The target is a DinB superfamily protein from Bacillales.

Target sequence: MNFSKKDVLLDQLAACHNDLSWFPTFLDSVQGLTAEQAVWRKDDSSHSIWQLVNHLTYWNQKWMSYFINNEVFAGIGTDNKSTFVIKEEINEESWRAAVNKLDAAYIEFRNVLADSPDSKLDTLIPNYPGDCPWWGAISNLCTHNAYHIGQIVFIRKQQGWHIE

Starting minibinder sequence: PPPIELDPAQEKLLRNIVANYFQALKNADDSDGDMALTAAQYLELVEKFKRENPGSEEAVEAMFAIVEAEQ

Predicted starting complex, target first:
Amino acid sequence: MNFSKKDVLLDQLAACHNDLSWFPTFLDSVQGLTAEQAVWRKDDSSHSIWQLVNHLTYWNQKWMSYFINNEVFAGIGTDNKSTFVIKEEINEESWRAAVNKLDAAYIEFRNVLADSPDSKLDTLIPNYPGDCPWWGAISNLCTHNAYHIGQIVFIRKQQGWHIE
Amino acid sequence: PPPIELDPAQEKLLRNIVANYFQALKNADDSDGDMALTAAQYLELVEKFKRENPGSEEAVEAMFAIVEAEQ
């Protein structure tokens, strides 16, 4: 059996999304949280779980769009701080919608990646600094997913909102 | 190389790179999960543009001045 770069990346996305491996997935990390818990933040210098979910949704959808369109510079980039903003009304319906939006983003990206030609992953990202192939950018996205899921789990542990 | 005039597609690409450079400079330093390009990476893209478009150096300098004045 020969494994490809695509197989590695799909395995990493699955582990971040919904296929338990060595640590909680995204879905595990948000399970059972109320909107009140999700919006809670220690102070103005820290992010809430809901802010982290919105930020993850932004970057996963953005890099998926870049990958599909094979371009990064369609216009003026967004300030990273703005990606954490909760624009939704603070209630249970909006919280569940935010979770479902990221869940859907992971499903869509895994399908896009699975359906892409293997050879695309070795091509360089057009008009991108350095010699960065698409597999490198997607690998960084998987690391970014795990980084923030770790923050979500950490907040839960600090607050006593243990994952079951 | 002699100075060149940029075609509309070259000008649009250069303007996007330079505008994003200034936007990156204005954004607060946020080390928490920023997947956007840095100001330094946008400067790398400017250098790439100049290599790919010999003679564009004056147009590049003019674009920096234009976009900087628009801030």

All structures and outcomes below are computational predictions, and none has been confirmed by experiment.

The first mutant combines p.Asn16Trp, p.Ala19Ile, p.Asn20Met and p.Asp32Asn, and it seems from the prediction to bind less strongly than the starting design. Originally, binder Asn20 hydrogen bonds to the backbone of target Gly75 and Gly77, and binder Asp32 to target His47, Tyr147 and Gln151. Methionine cannot reproduce asparagine's bonds, but the mutant has no reliable pose and no single substitution can be blamed.

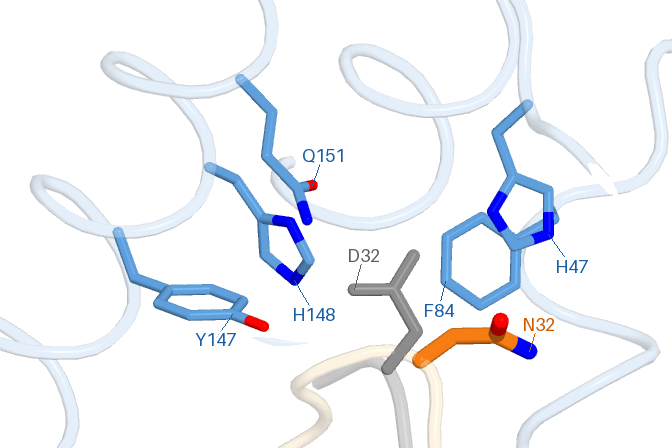
The p.Asp32Asn site, with the old side chain in gray, the new one in orange, and target residues including His47, Tyr147 and Gln151 in blue. Here and below, any dashes link polar atoms that lie close in one sampled model; the text goes by what most predictions agree on, which may be fewer bonds.

Basically, p.Ala36Val leaves predicted binding where it was. The larger loop residue keeps its contact with target Trp59 and reaches target Asn80, while binder Asp32 loses its bonds to target Tyr147 and Gln151. Gains and losses may cancel, and the starting design remains the running best.

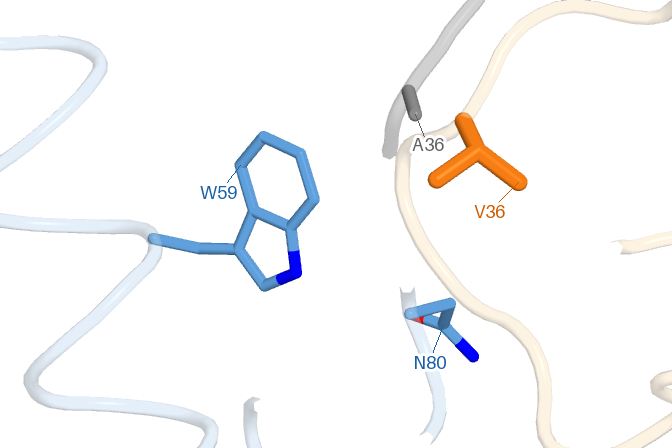
The p.Ala36Val site beside target Trp59 and Asn80.

Together, p.Asn27His, p.Asp34Thr, p.Met35Gln and p.Gln41Val are predicted to make a far looser binder than the running best. Binder Met35 ordinarily rests against target Trp59, Trp63, Leu141 and His144, a largely hydrophobic patch that may suit glutamine poorly. The other substitutions also alter contacting residues, however, and the mutant cannot be placed with confidence.

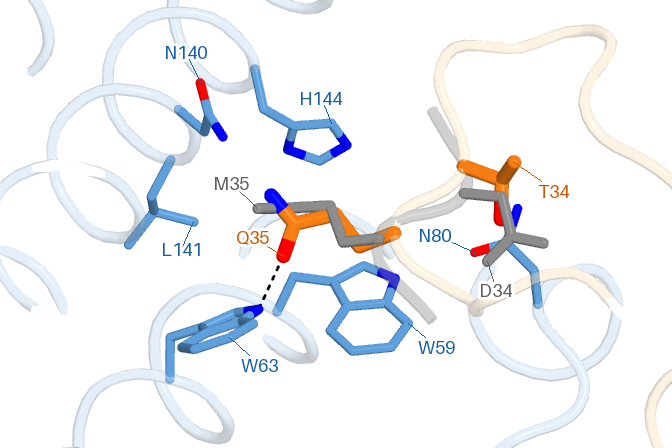
The p.Met35Gln and p.Asp34Thr sites with target Trp59, Trp63, Asn80, Leu141 and His144.

It seems that the mutant carrying p.Leu13Ile, p.Asn20Ile, p.Ala36Leu and p.Leu45Phe binds less strongly in the model than the running best. It removes the hydrogen-bonding amide of binder Asn20 and adds bulk where binder Leu45 meets target Phe73 and Asn127 to Pro129. Either could matter, but without a dependable pose the cause stays open.

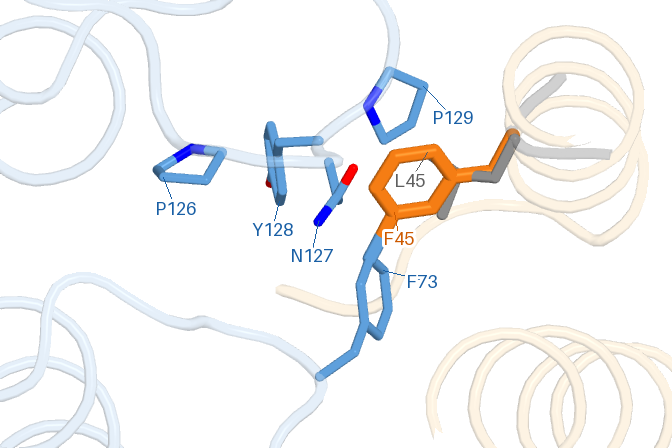
The p.Leu45Phe site with target Phe73 and Pro126 to Pro129.

On its own, p.Met35His pushes predicted binding downward, and the binding mode becomes uncertain. Methionine's flexible, nonpolar chain probably fits against target Trp59, Trp63 and Leu141 in a way that a rigid, polar imidazole cannot.

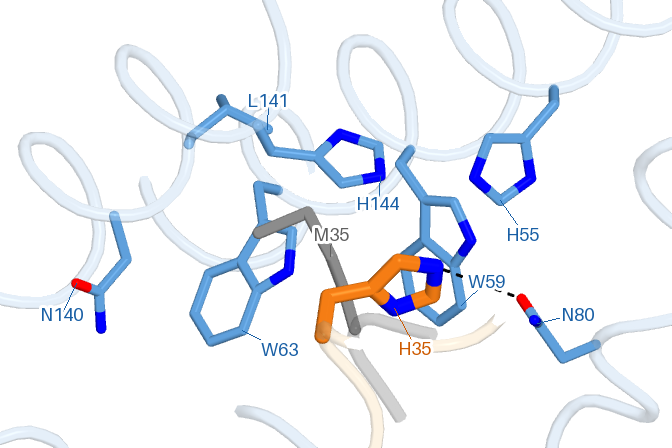
The p.Met35His site with target Trp59, Trp63, Leu141 and His144.

The substitution p.Leu45Val is expected to make the binder tighter, and this mutant becomes the running best. In the second helix, valine keeps leucine's contacts with target Phe73 and Pro129 but gives up target Asn127 and Tyr128. Meanwhile, binder Leu13 and Ile17 reach target Phe73, and binder Asn16 bonds to the backbone of target Ala74. The smaller side chain may let the first helix settle closer.

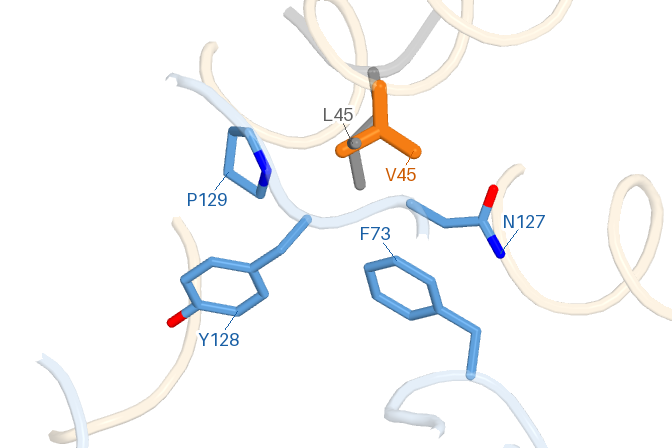
The p.Leu45Val site with target Phe73, Asn127, Tyr128 and Pro129.

With p.Ile17Ala, p.Asp30Ser, p.Asp34Leu and p.Leu37Arg, predicted binding seems far weaker than in the running best. Binder Ile17 and Leu37 both lie against target Phe73, and both aspartates contact target Asn80. Shortening one hydrophobic residue and charging the other plausibly disrupts this packing, although no reliable pose emerges and the effects cannot be separated.

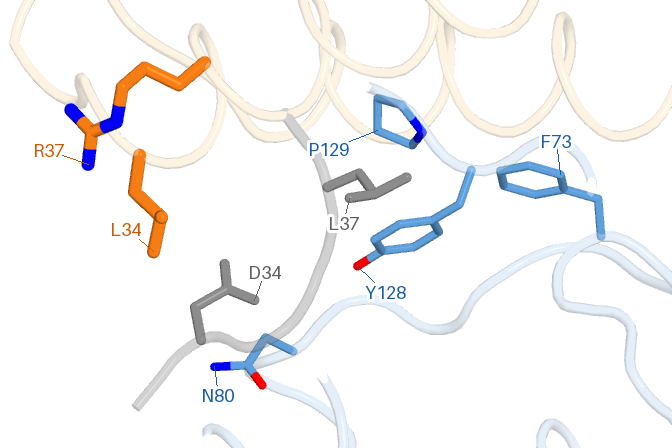
The p.Leu37Arg and p.Asp34Leu sites, overlaid on the earlier design's pose, with target Phe73, Asn80, Tyr128 and Pro129.

In essence, p.Asn20Val lowers computed binding. Valine touches target Phe73 and Gly77, but it lacks asparagine's hydrogen bonds to the backbone of target Gly75 and Gly77, and binder Leu37 loses contact with target Phe73. This exposed stretch of target backbone appears to prefer a polar partner.

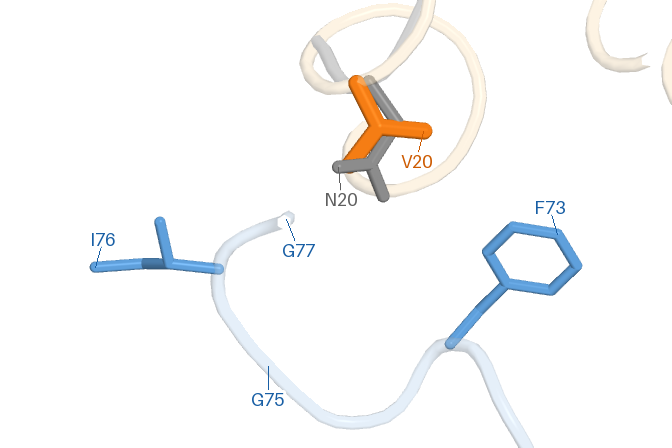
The p.Asn20Val site with target Phe73, Gly75, Ile76 and Gly77.

According to the model, p.Asp32Met likely makes the binder looser than the running best. The loop aspartate bonds to target His47, Tyr147 and Gln151, whereas methionine finds no lasting partner. A salt bridge appears between binder Lys48 and target Asp131, but apparently does not compensate.

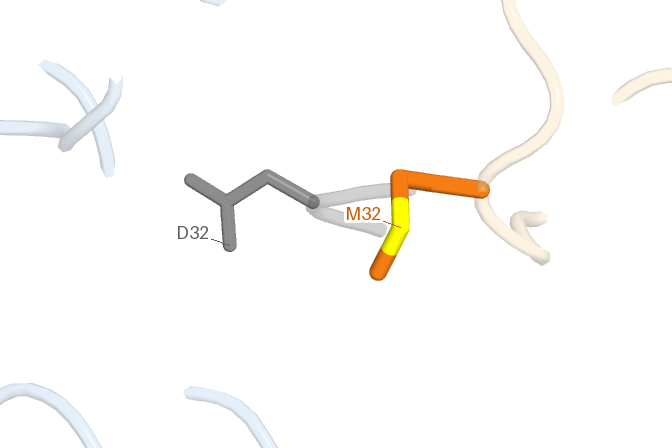
The p.Asp32Met site, with the old binder overlaid on the new pose and no target residue near enough to draw.

It seems that combining p.Asn16Glu, p.Gln23Ala, p.Gly33Asp and p.Glu44Gln gives weaker predicted binding than the running best. All four positions lose their hydrogen bonds to the target, and binder Glu16 comes close to target Glu71. Repulsion between these like charges may contribute, though it is not tested alone.

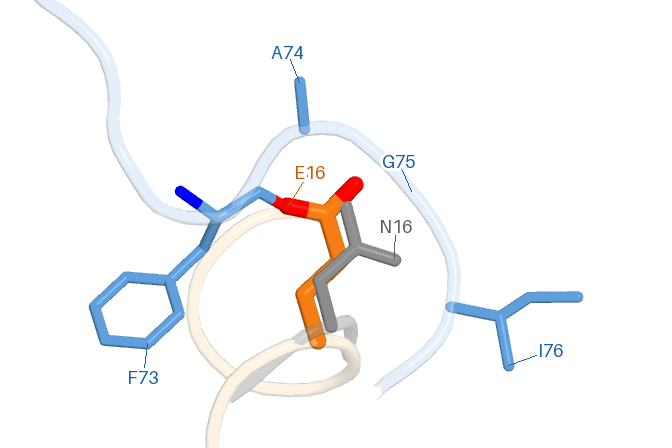
The p.Asn16Glu site with target Phe73 to Ile76.

Basically, p.Gly33Pro moves predicted binding neither up nor down, and it is not carried forward. Glycine's backbone bonds to target His55 and His144 give way to proline resting against target Tyr147, which suggests that nonpolar contact can stand in for them.

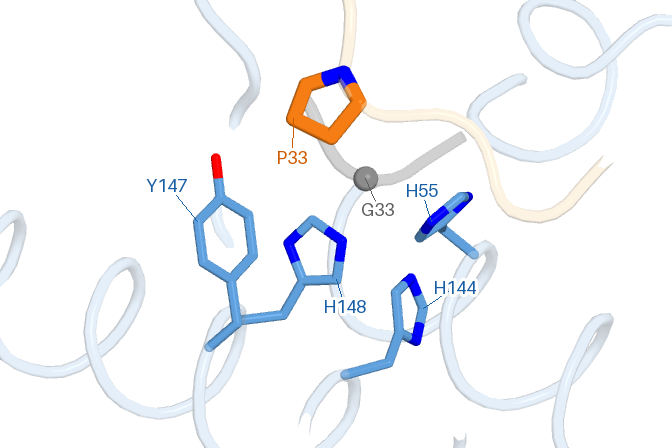
The p.Gly33Pro site with target His55, His144, Tyr147 and His148.

The substitution p.Val45Lys is predicted to make a much looser binder, with no well-defined pose. Valine sits against the rings of target Phe73 and Pro129, where burying a long, charged side chain is probably costly.

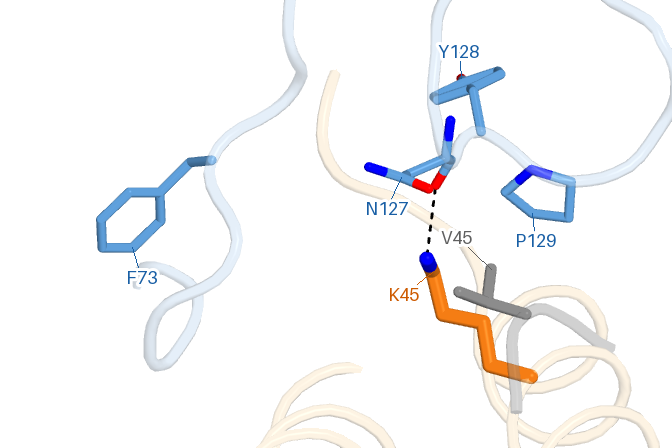
The p.Val45Lys site with target Phe73, Asn127, Tyr128 and Pro129.

The p.Ala36Tyr mutant seems, as modelled, to bind less strongly than the running best. Alanine only grazes target Trp59, and tyrosine lies against target Asn80 instead of building on that contact. Since valine is tolerated here, the site may have room for modest growth but not for an aromatic ring.

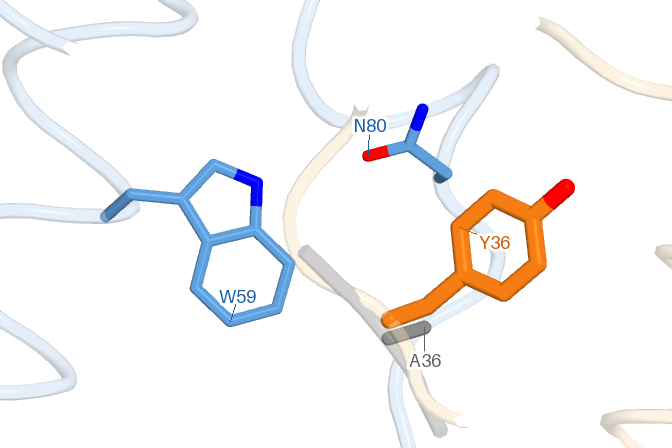
The p.Ala36Tyr site beside target Trp59 and Asn80.

Jointly, p.Asn16Asp, p.Ala36Val, p.Lys48Arg and p.Glu58Ala push predicted binding upward, and all four enter the running best. Binder Asp16 bonds to the backbone of target Gly75, whereas asparagine engaged target Phe73 and Ala74, and binder Val36 makes fuller contact with target Trp59. Binder Arg48 keeps lysine's bond to the backbone of target Tyr128, adding another to target Gly130 and a salt bridge with target Asp131. Binder position 58 has no stable contact before or after. The gain cannot be assigned to one substitution, and p.Ala36Val alone makes little difference in the starting design.

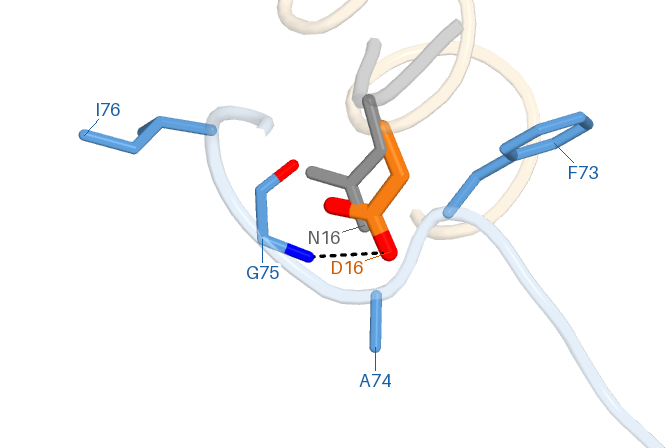
The p.Asn16Asp site with target Phe73 to Ile76.

By prediction, p.Tyr42Ile likely makes the binder tighter than the running best, and it is retained. Isoleucine only brushes target Phe73, against which tyrosine rested, but binder Ile17 regains its contact with that ring. Less bulk on the second helix may again leave room for the first.

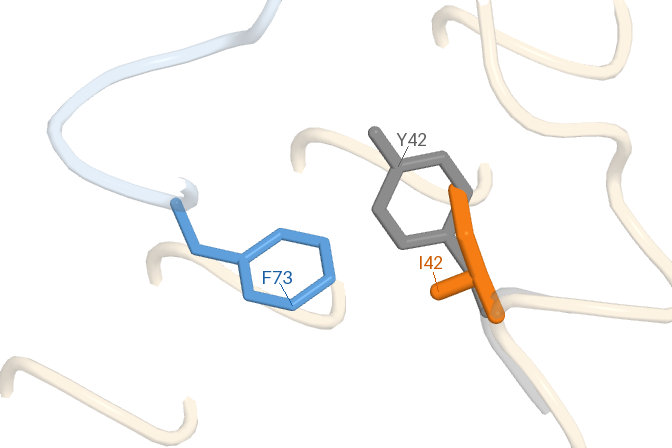
The p.Tyr42Ile site beside target Phe73.

It seems that p.Asp34Gln weakens computed binding relative to the running best. By this stage, binder Asp34 hydrogen bonds to target His55, His144 and His148, and through its backbone to target Asn80. Glutamine makes only glancing contacts, although binder Met35 gains target Trp63 and Leu141. The histidine cluster probably favors a short, charged carboxylate over a longer, neutral amide.

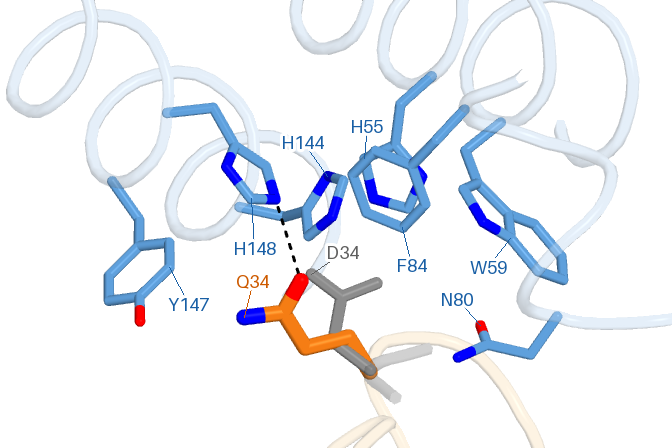
The p.Asp34Gln site with target His55, Trp59, Asn80, His144 and His148.

The best design overall carries p.Asn16Asp, p.Ala36Val, p.Tyr42Ile, p.Leu45Val, p.Lys48Arg and p.Glu58Ala. It is predicted to bind far more strongly than the starting design, with a confidently modelled interface.

Final sequence: PPPIELDPAQEKLLRDIVANYFQALKNADDSDGDMVLTAAQILEVVERFKRENPGSEAAVEAMFAIVEAEQ

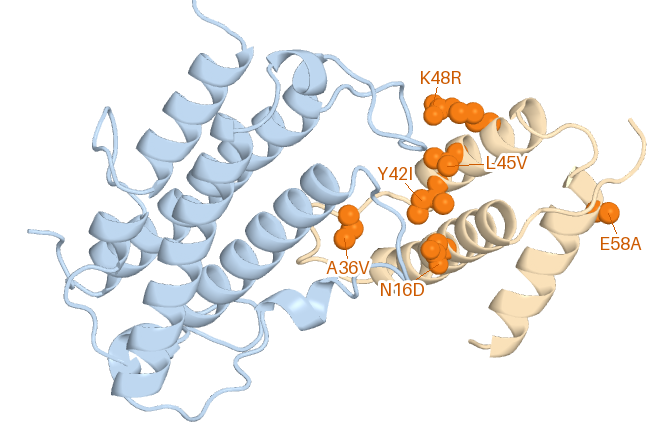
The final complex, with the target in pale blue, the binder in pale orange, and side chains that differ from the start as orange spheres.

Against this target, the predictions favor compact hydrophobic packing around target Phe73 and Pro129, supplied by binder Ile17, Leu37 and Val45, with isoleucine preferred to tyrosine at binder position 42. In the binder loop, they favor flexible, nonpolar Met35 and a small residue at position 36 against target Trp59, together with aspartates at positions 32 and 34 facing the target's histidines. Polar side chains secure the target's loops: binder Asn20 bonds to exposed backbone, as do binder Asp16 and Arg48, with the arginine also pairing with target Asp131, although these last two are supported only as part of a group. The predictions disfavor lysine at binder position 45, histidine at 35, an aromatic ring at 36, and the loss of side-chain hydrogen bonds at 20, 32 or 34.